Changing a nanobody's interface with a DUF2845 protein

The target is a DUF2845 domain-containing protein from Spartinivicinus. Its site combines a hydrophobic helix with neighboring strands, loops and a further helical stretch that carry charged side chains.

Target sequence: MSAAGSKIIFIVMILFSIESYAMRCGSKLVLEGYSKSKVLKLCGKPQSKHTYSEKIIEKQENGTRKVFHTEKEVWLYKGVGGRKPREVIFDGDKVNAIKVAN

Starting nanobody (VHH): QVQLVESGGGLVQAGDSLRLSCAASGRTDDLAIMGWFRQAPGKERERVASIYLVTGRTDYADSVKGRFTISRDNAKRTLYLQMNTLKPEDTAVYYCAALSEDRRLYWGQGTQVTVSS

The predicted pose of the binder on its target:
């Protein structure tokens, strides 16, 4: 039958090699590609939100460089039960990446 | 509940190809990841390939990269593993697995793949 929640979560995440790419919200998992509304439904409100500008440098065929800026929205979720905080990075409405904060 | 049933296993020669199928039934709407695992006699079960159901991103064990391809048909709720250039080392029972958003893990009964030299 099922074991305690932490042990089950640990085994599952190791088996699928998703420890660095997923966020746990209670009994739920949040993964790449999820919408903002789905993340809110599964995890509730983040502790904070911020945006940052990402500098992109494209080398052109003629050897010159073009510089572009793109903005990413980031939601911070503090961990529960000793888990490290997670940053959920959105590209538009969709989870682009999930990173351990700090 | 989710039920997973594998098929397509058998005995083949080294260098041959096989395609495994995994039919999923039941409450499949909130599955998040599916994958193929294998277990050879005396060894622990290991991940072979996985696919994220929302994005379609795939991931492979190093030992099968370039030889195996995971895919699925959403309409038929079927997961596939195309296994090319099979080696005796690929001999194992192959299991389909699915992980739900609720972190429930489901396994099929397994299908035997035997690759003779």
């Amino acid at each position: 039958m099922s074991a305690a929640g932490s042990k089950i979560i640990f085994i599952v995440m190791i088996l699928f090699s998703i420890e660095s790419y997923a966020m746990r919200c209670g009994s739920k998992l949040v993964l790449e590609g999820y919408s903002k509304s789905k993340v809110l439904k599964l995890c509730g409100k983040p502790q904070s939100k911020h945006t940052y500008s990402e500098k992109i440098i494209e080398k052109q065929e003629n050897g010159t460089r073009k510089v572009f800026h793109t903005e990413k929205e980031v939601w911070l979720y503090k961990g529960v039960g000793g888990r490290k905080p997670r940053e959920v990075i959105f590209d538009g409405d969709k989870v682009n990446a999930i990173k351990v904060a700090n | 509940q989710v039920q997973l049933v594998e098929s397509g296993g058998g005995l083949v020669q080294a260098g041959d190809s096989l395609r495994l199928s995994c039919a999923a039934s039941g409450r499949t709407d909130d599955l998040a990841i599916m994958g193929w695992f294998r277990q050879a006699p005396g060894k622990e079960r290991e991940r072979v390939a996985s696919i994220y159901l929302v994005t379609g991103r795939t991931d492979y064990a190093d030992s099968v990269k370039g030889r195996f391809t995971i895919s699925r048909d959403n309409a038929k709720r079927t997961l596939y593993l195309q296994m090319n250039t099979l080696k005796p080392e690929d001999t194992a029972v192959y299991y389909c697995a699915a992980l739900s958003e609720d972190r429930r893990l489901y396994w099929g009964q397994g299908t035997q793949v035997t690759v003779s030299s």

Both chains are numbered sequentially, without an antibody numbering scheme. All structures and all effects on binding are computed rather than measured.

At the start, binder I33, F37, L99 and L105 gather around target F16. CDR2 meets the target loop from L31 to Y34, while CDR3 runs beside target K28 and L29 and reaches K38. Each variant is compared with its parent, the best design so far.

1. Per the model, T55L+L105D probably leaves affinity about the same, and the parent stays. In CDR2, binder T55 hydrogen-bonds to target E32, whereas leucine only rests against E32 and G33. In CDR3, aspartate gives up the contacts of L105 with target V12 and F16, and elsewhere binder I33 loses target L31. Neither original side chain seems essential, although the changes could offset each other.

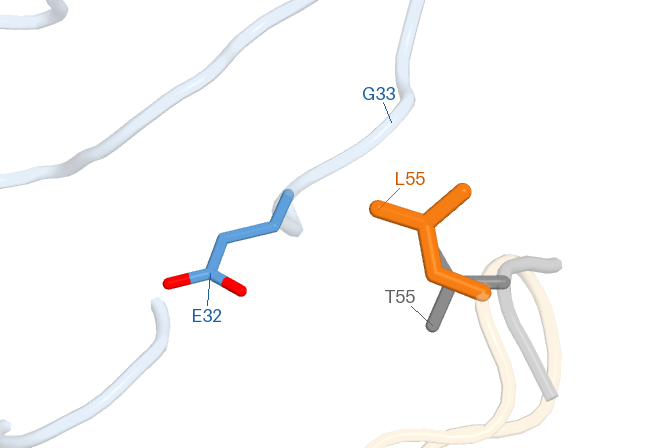
T55L beside target E32 and G33, with the old side chain gray, the new one orange and target residues blue. Only one of the repeated predictions is pictured each time, with dashes for its possible hydrogen bonds; the text follows the consensus of the predictions, so the two can differ.

2. For this binder, Y52H+R103F+L105F is predicted to hinder binding and is not kept. In CDR2, histidine retains tyrosine's contact with target L31 but replaces packing against E32 with a hydrogen bond to its backbone. Binder T55 and R57 also lose contacts with E32. In CDR3, F103 exchanges arginine's hydrogen bonds for broader packing, while F105 meets the same residues as leucine. A looser hold on target E32 may explain the decline, but no change is isolated.

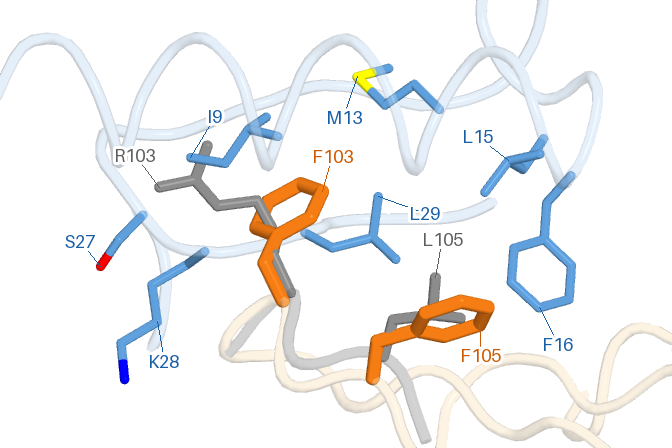
R103F and L105F among target I9, M13, L15, F16 and S27 to L29.

3. The I33D substitution sharply reduces predicted affinity and is dropped. Binder I33, in CDR1, lies against target F16, I18 and L31; with aspartate, no reliable complex emerges. The likely cause is the cost of pulling a carboxylate out of water and into a hydrophobic patch.

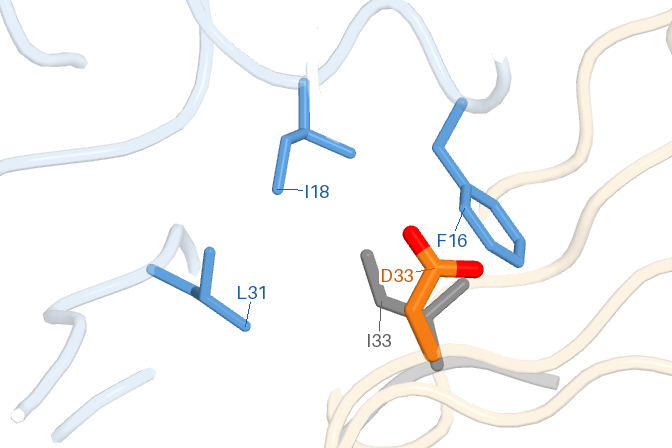
I33D with target F16, I18 and L31.

4. Per the model, I33H+G35N+R57H probably lowers affinity greatly, so the parent stands. The variant cannot be placed with confidence, leaving only the old contacts as clues. In CDR1, polar groups replace hydrophobic I33 and tiny G35, both near target F16. In CDR2, mostly uncharged histidine replaces the arginine that forms a salt bridge with target E32. Any of these could contribute.

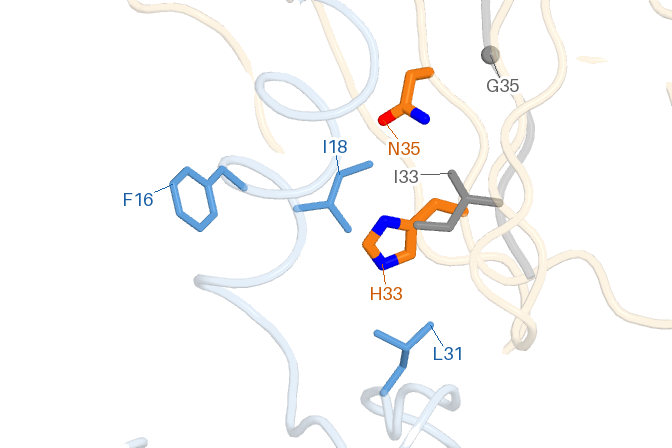
I33H and G35N with target F16, I18 and L31.

5. For this binder, E101K is expected to hinder binding severely and is discarded. Binder E101, in CDR3, pairs its backbone with target L29, hydrogen-bonds to Y34 and forms a salt bridge with K38. The lysine variant has no dependable binding geometry, plausibly because attraction to target K38 becomes repulsion.

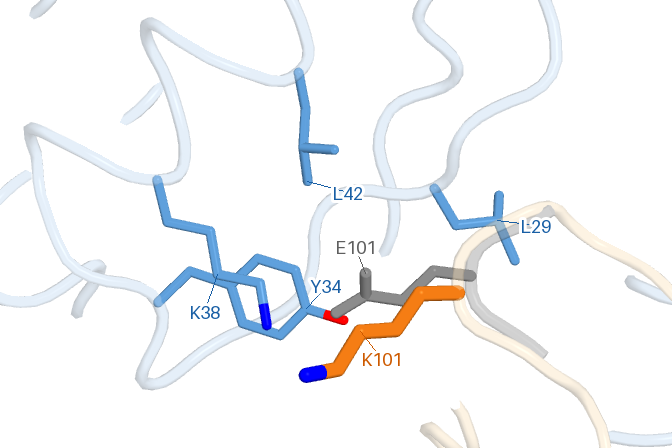
E101K laid onto the parent's pose, with target L29, Y34, K38 and L42.

6. The R103L substitution enhances predicted affinity, and this variant becomes the parent. Binder R103 hydrogen-bonds to the backbone of target G26 and S27, but holds its positive charge near target R24. Leucine gives up those bonds, keeps the packing against target I9, S27 and L29, and now leans on R24 too. Relief of charge repulsion on a partly hydrophobic surface appears to outweigh the lost hydrogen bonds.

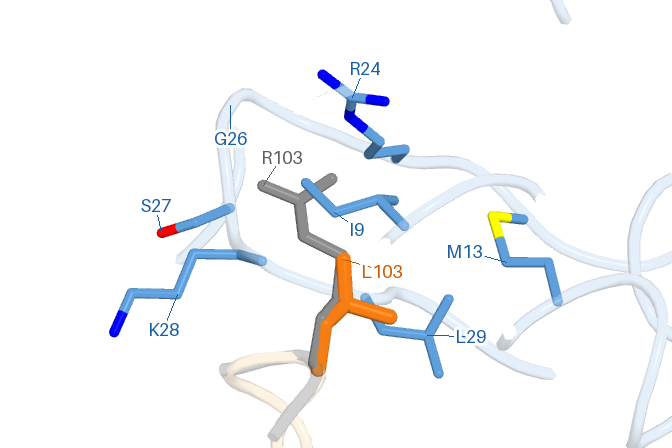
R103L among target I9, M13, R24 and G26 to L29.

7. Per the model, Y52R+L99T+S100D probably lowers affinity, and it is not carried forward. Binder R52 trades tyrosine's packing against target L31 and E32 for contact with Y21 and a salt bridge to E32. In CDR3, T99 still meets target V12 and F16, and position 100 still only grazes L29. Elsewhere, binder E101 loses its hydrogen bond to target Y34, and binder L103 and L105 lose some packing. Threonine's smaller hydrophobic surface may loosen CDR3, though this variant cannot assign the loss.

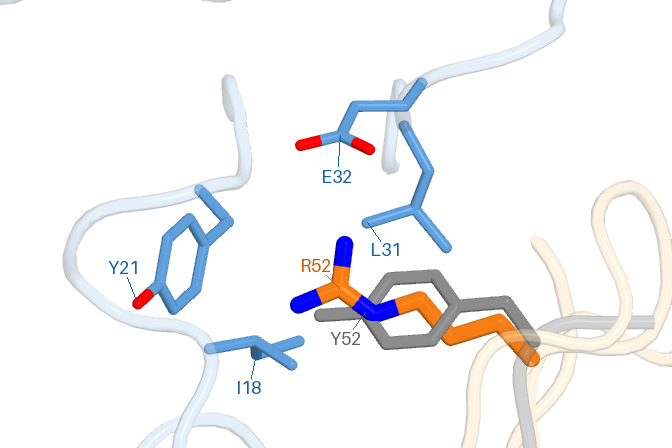
Y52R with target I18, Y21, L31 and E32.

8. For this binder, A97L+L99F+E101W greatly hinders modelled binding and is set aside. No trustworthy arrangement of the complex is found. The changes at binder 97 and 99 add bulk near target F16, while tryptophan removes the charge that pairs with target K38. Crowding and the missing salt bridge are both plausible causes.

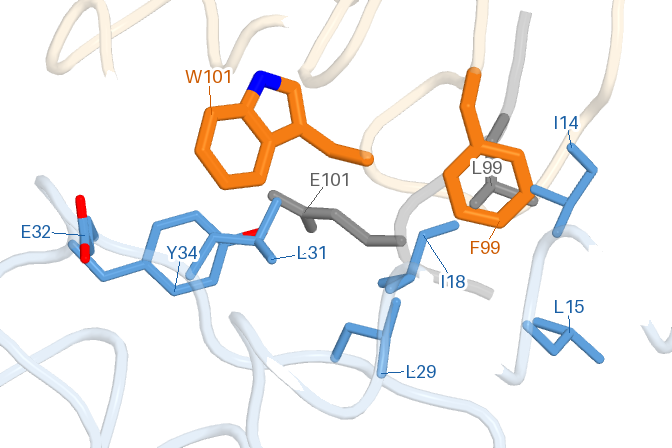
E101W and L99F with target I14, L15, I18, L29, L31, E32 and Y34.

9. The Y52R substitution is roughly neutral for predicted affinity, and the parent stays. Arginine gains a salt bridge to target E32 but loses tyrosine's packing against L31 and E32. Binder T55 also loses its hydrogen bond to E32, and binder R57 its packing there. These effects seem to cancel, which points to L99T, S100D or the combination as the trouble in variant 7.

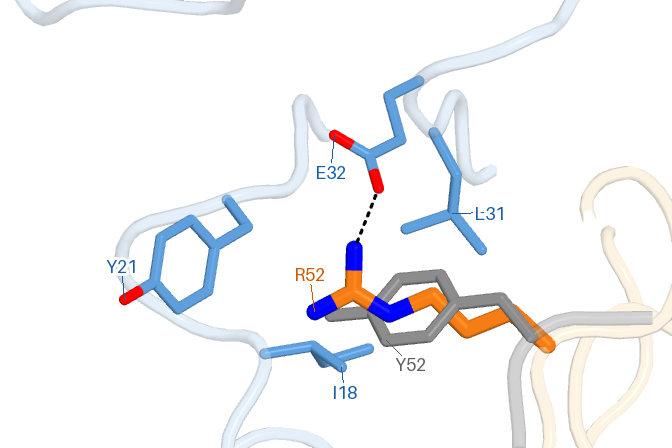
Y52R beside target I18, Y21, L31 and E32.

10. Per the model, A97E+S100R+D102N probably lowers affinity steeply, and these CDR3 changes are dropped. Binder N102 loses aspartate's salt bridge to target K28, and R100 finds no lasting partner. The nanobody shifts, with its I33 and F37 leaving target F16. Since binder A97 just brushes F16 in the parent, a charge there could disturb the hydrophobic center, although the other changes may share responsibility.

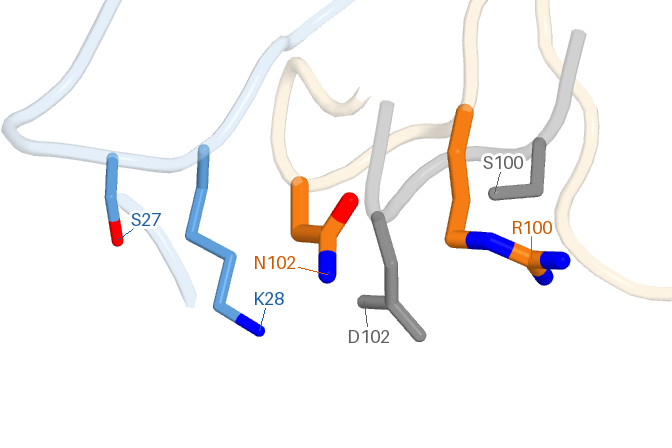
D102N and S100R with target S27 and K28.

11. For this binder, S100R+E101S+D102V is predicted to hinder binding strongly and is not kept. Binder S101 preserves the hydrogen bonds to target L29 and Y34, but the salt bridges from positions 101 and 102 to target K38 and K28 disappear. Binder R100 again lacks a stable contact, and CDR2 loses contacts with target E32. Hydrogen bonds alone may not suffice when an acidic segment turns positive opposite these lysines.

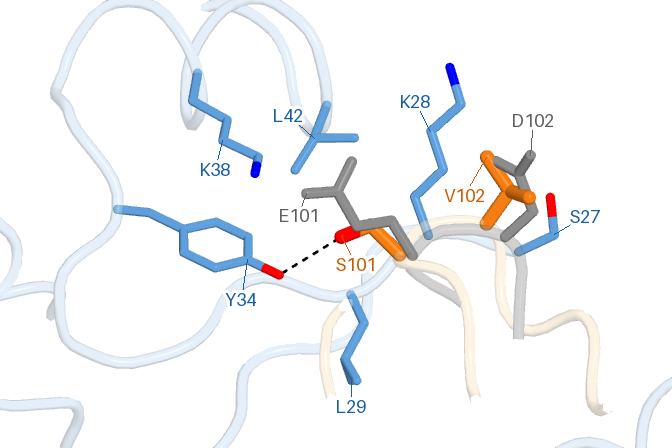
E101S and D102V with target S27 to L29, Y34, K38 and L42.

12. The Y52R+R57K+E101D substitutions enhance predicted affinity, giving a new parent. Binder D101 keeps glutamate's interactions with target L29, Y34 and K38 and adds contact with L42. Binder R52 reaches target Y21, and both R52 and K57 form salt bridges with target E32. The gain comes despite losing binder T55's hydrogen bond and binder D102's salt bridge. Because Y52R alone is about neutral, the benefit probably requires the shorter acid, the lysine or both.

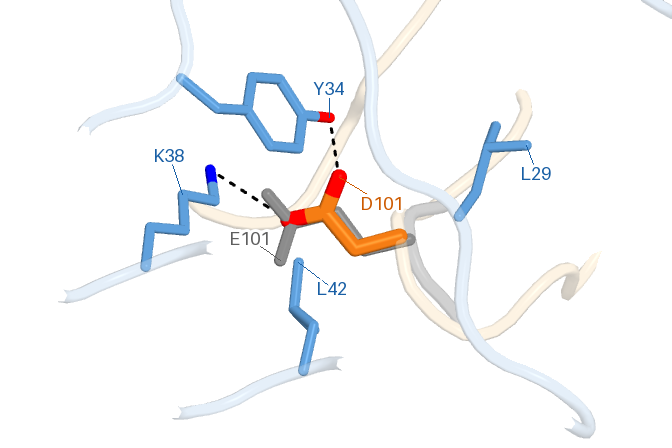
E101D with target L29, Y34, K38 and L42.

13. Per the model, I33L+L103F probably boosts affinity, and both changes pass into the parent. Binder L33 keeps target F16 and I18 and also reaches L31. Binder F103 retains leucine's partners and extends to target V12, M13 and K28, while framework W107 gains target L15. Fuller coverage of the hydrophobic surface is a reasonable explanation, though the credit cannot be divided. F103 also appears in variant 2, so a losing combination does not rule out each of its parts.

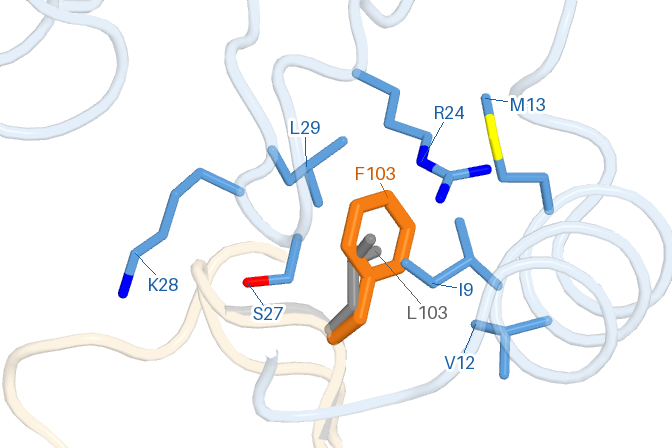
L103F among target I9, V12, M13, R24 and S27 to L29.

14. For this binder, K57D+D102V+L105M is expected to hinder binding severely and is discarded. Binder V102 makes firmer contact with target K28 than aspartate does, and M105 meets target V12 as well as F16. Binder D57, however, replaces a salt bridge to target E32 with a nearby like charge. That repulsion is the most evident suspect, although the lost acid at binder 102 may also matter.

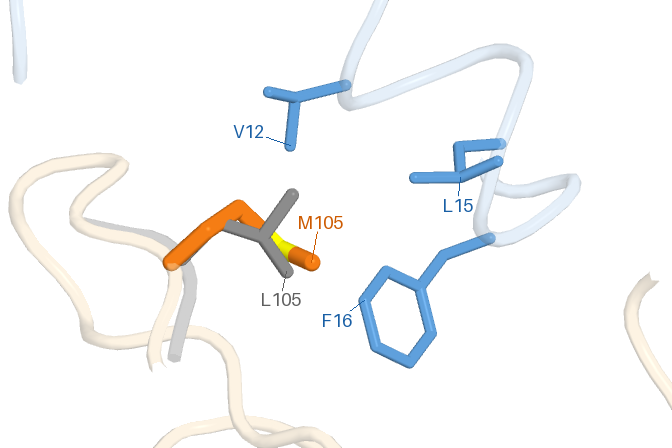
L105M with target V12, L15 and F16.

15. The L33E substitution reduces predicted affinity, and the parent stands. Glutamate still touches target F16 and hydrogen-bonds to Y21, but loses leucine's contacts with I18 and L31. Binder D101 also loses its hydrogen bond to target Y34. As with I33D, an acid seems poorly suited to this hydrophobic patch, even when it finds a polar partner.

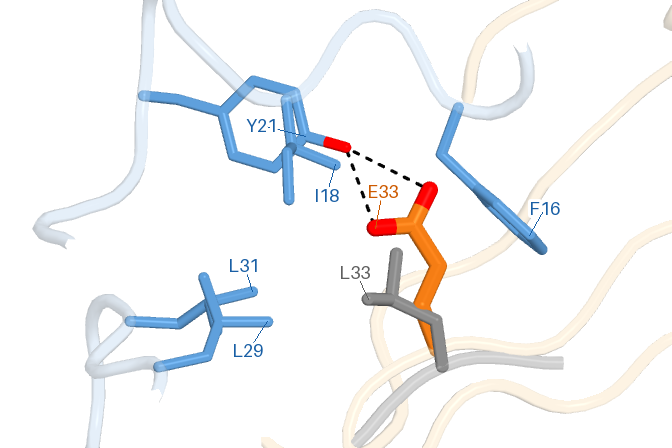
L33E with target F16, I18, Y21, L29 and L31.

16. Per the model, L105P probably has little effect on affinity, and it is not adopted. Proline keeps leucine's contact with target F16. Other contacts rearrange: binder A97 gains target F16, for example, while binder F103 loses target V12. Together with variant 1, this suggests that position 105 is tolerant.

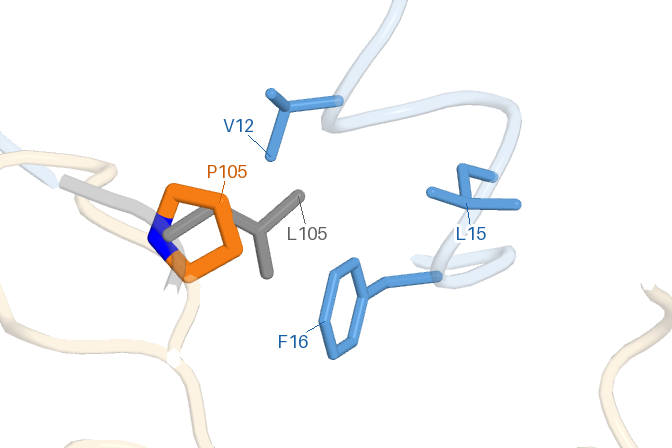
L105P with target V12, L15 and F16.

The best design is variant 13, which carries I33L+Y52R+R57K+E101D+R103F relative to the start. It is predicted to bind far better than the starting nanobody, and its interface is modelled with confidence.

Final sequence: QVQLVESGGGLVQAGDSLRLSCAASGRTDDLALMGWFRQAPGKERERVASIRLVTGKTDYADSVKGRFTISRDNAKRTLYLQMNTLKPEDTAVYYCAALSDDFRLYWGQGTQVTVSS

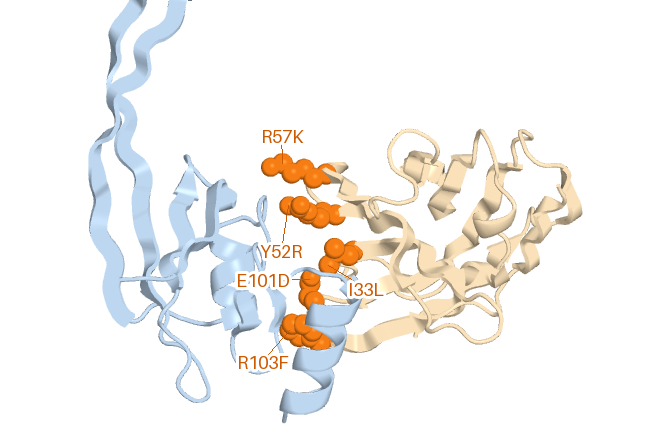
The final complex, with the target pale blue, the binder pale orange and side chains that differ from the start as orange spheres.

The predictions favor a hydrophobic cover over target F16 and its helix, supplied by binder L33, F37 and L99, with W107 against target L15. Binder position 33 suits leucine or isoleucine. Position 103, between the helix and target R24, does better with leucine than arginine, and phenylalanine together with L33 does better still.

Around this center, the predictions favor complementary charges. Binder 101 calls for an acid facing target K38 and Y34, and binder 57 for a basic residue facing target E32; the best design uses aspartate and lysine. Binder 52 accepts tyrosine or arginine, and 55 and 105 appear to allow some variety.

The clearest things to avoid are an acid at binder 33 and a positive charge at 101. Evidence from combined changes also argues, less certainly, against an acid at 57, bulk or charge at 97, charge at 100, and replacing G35, L99 or D102.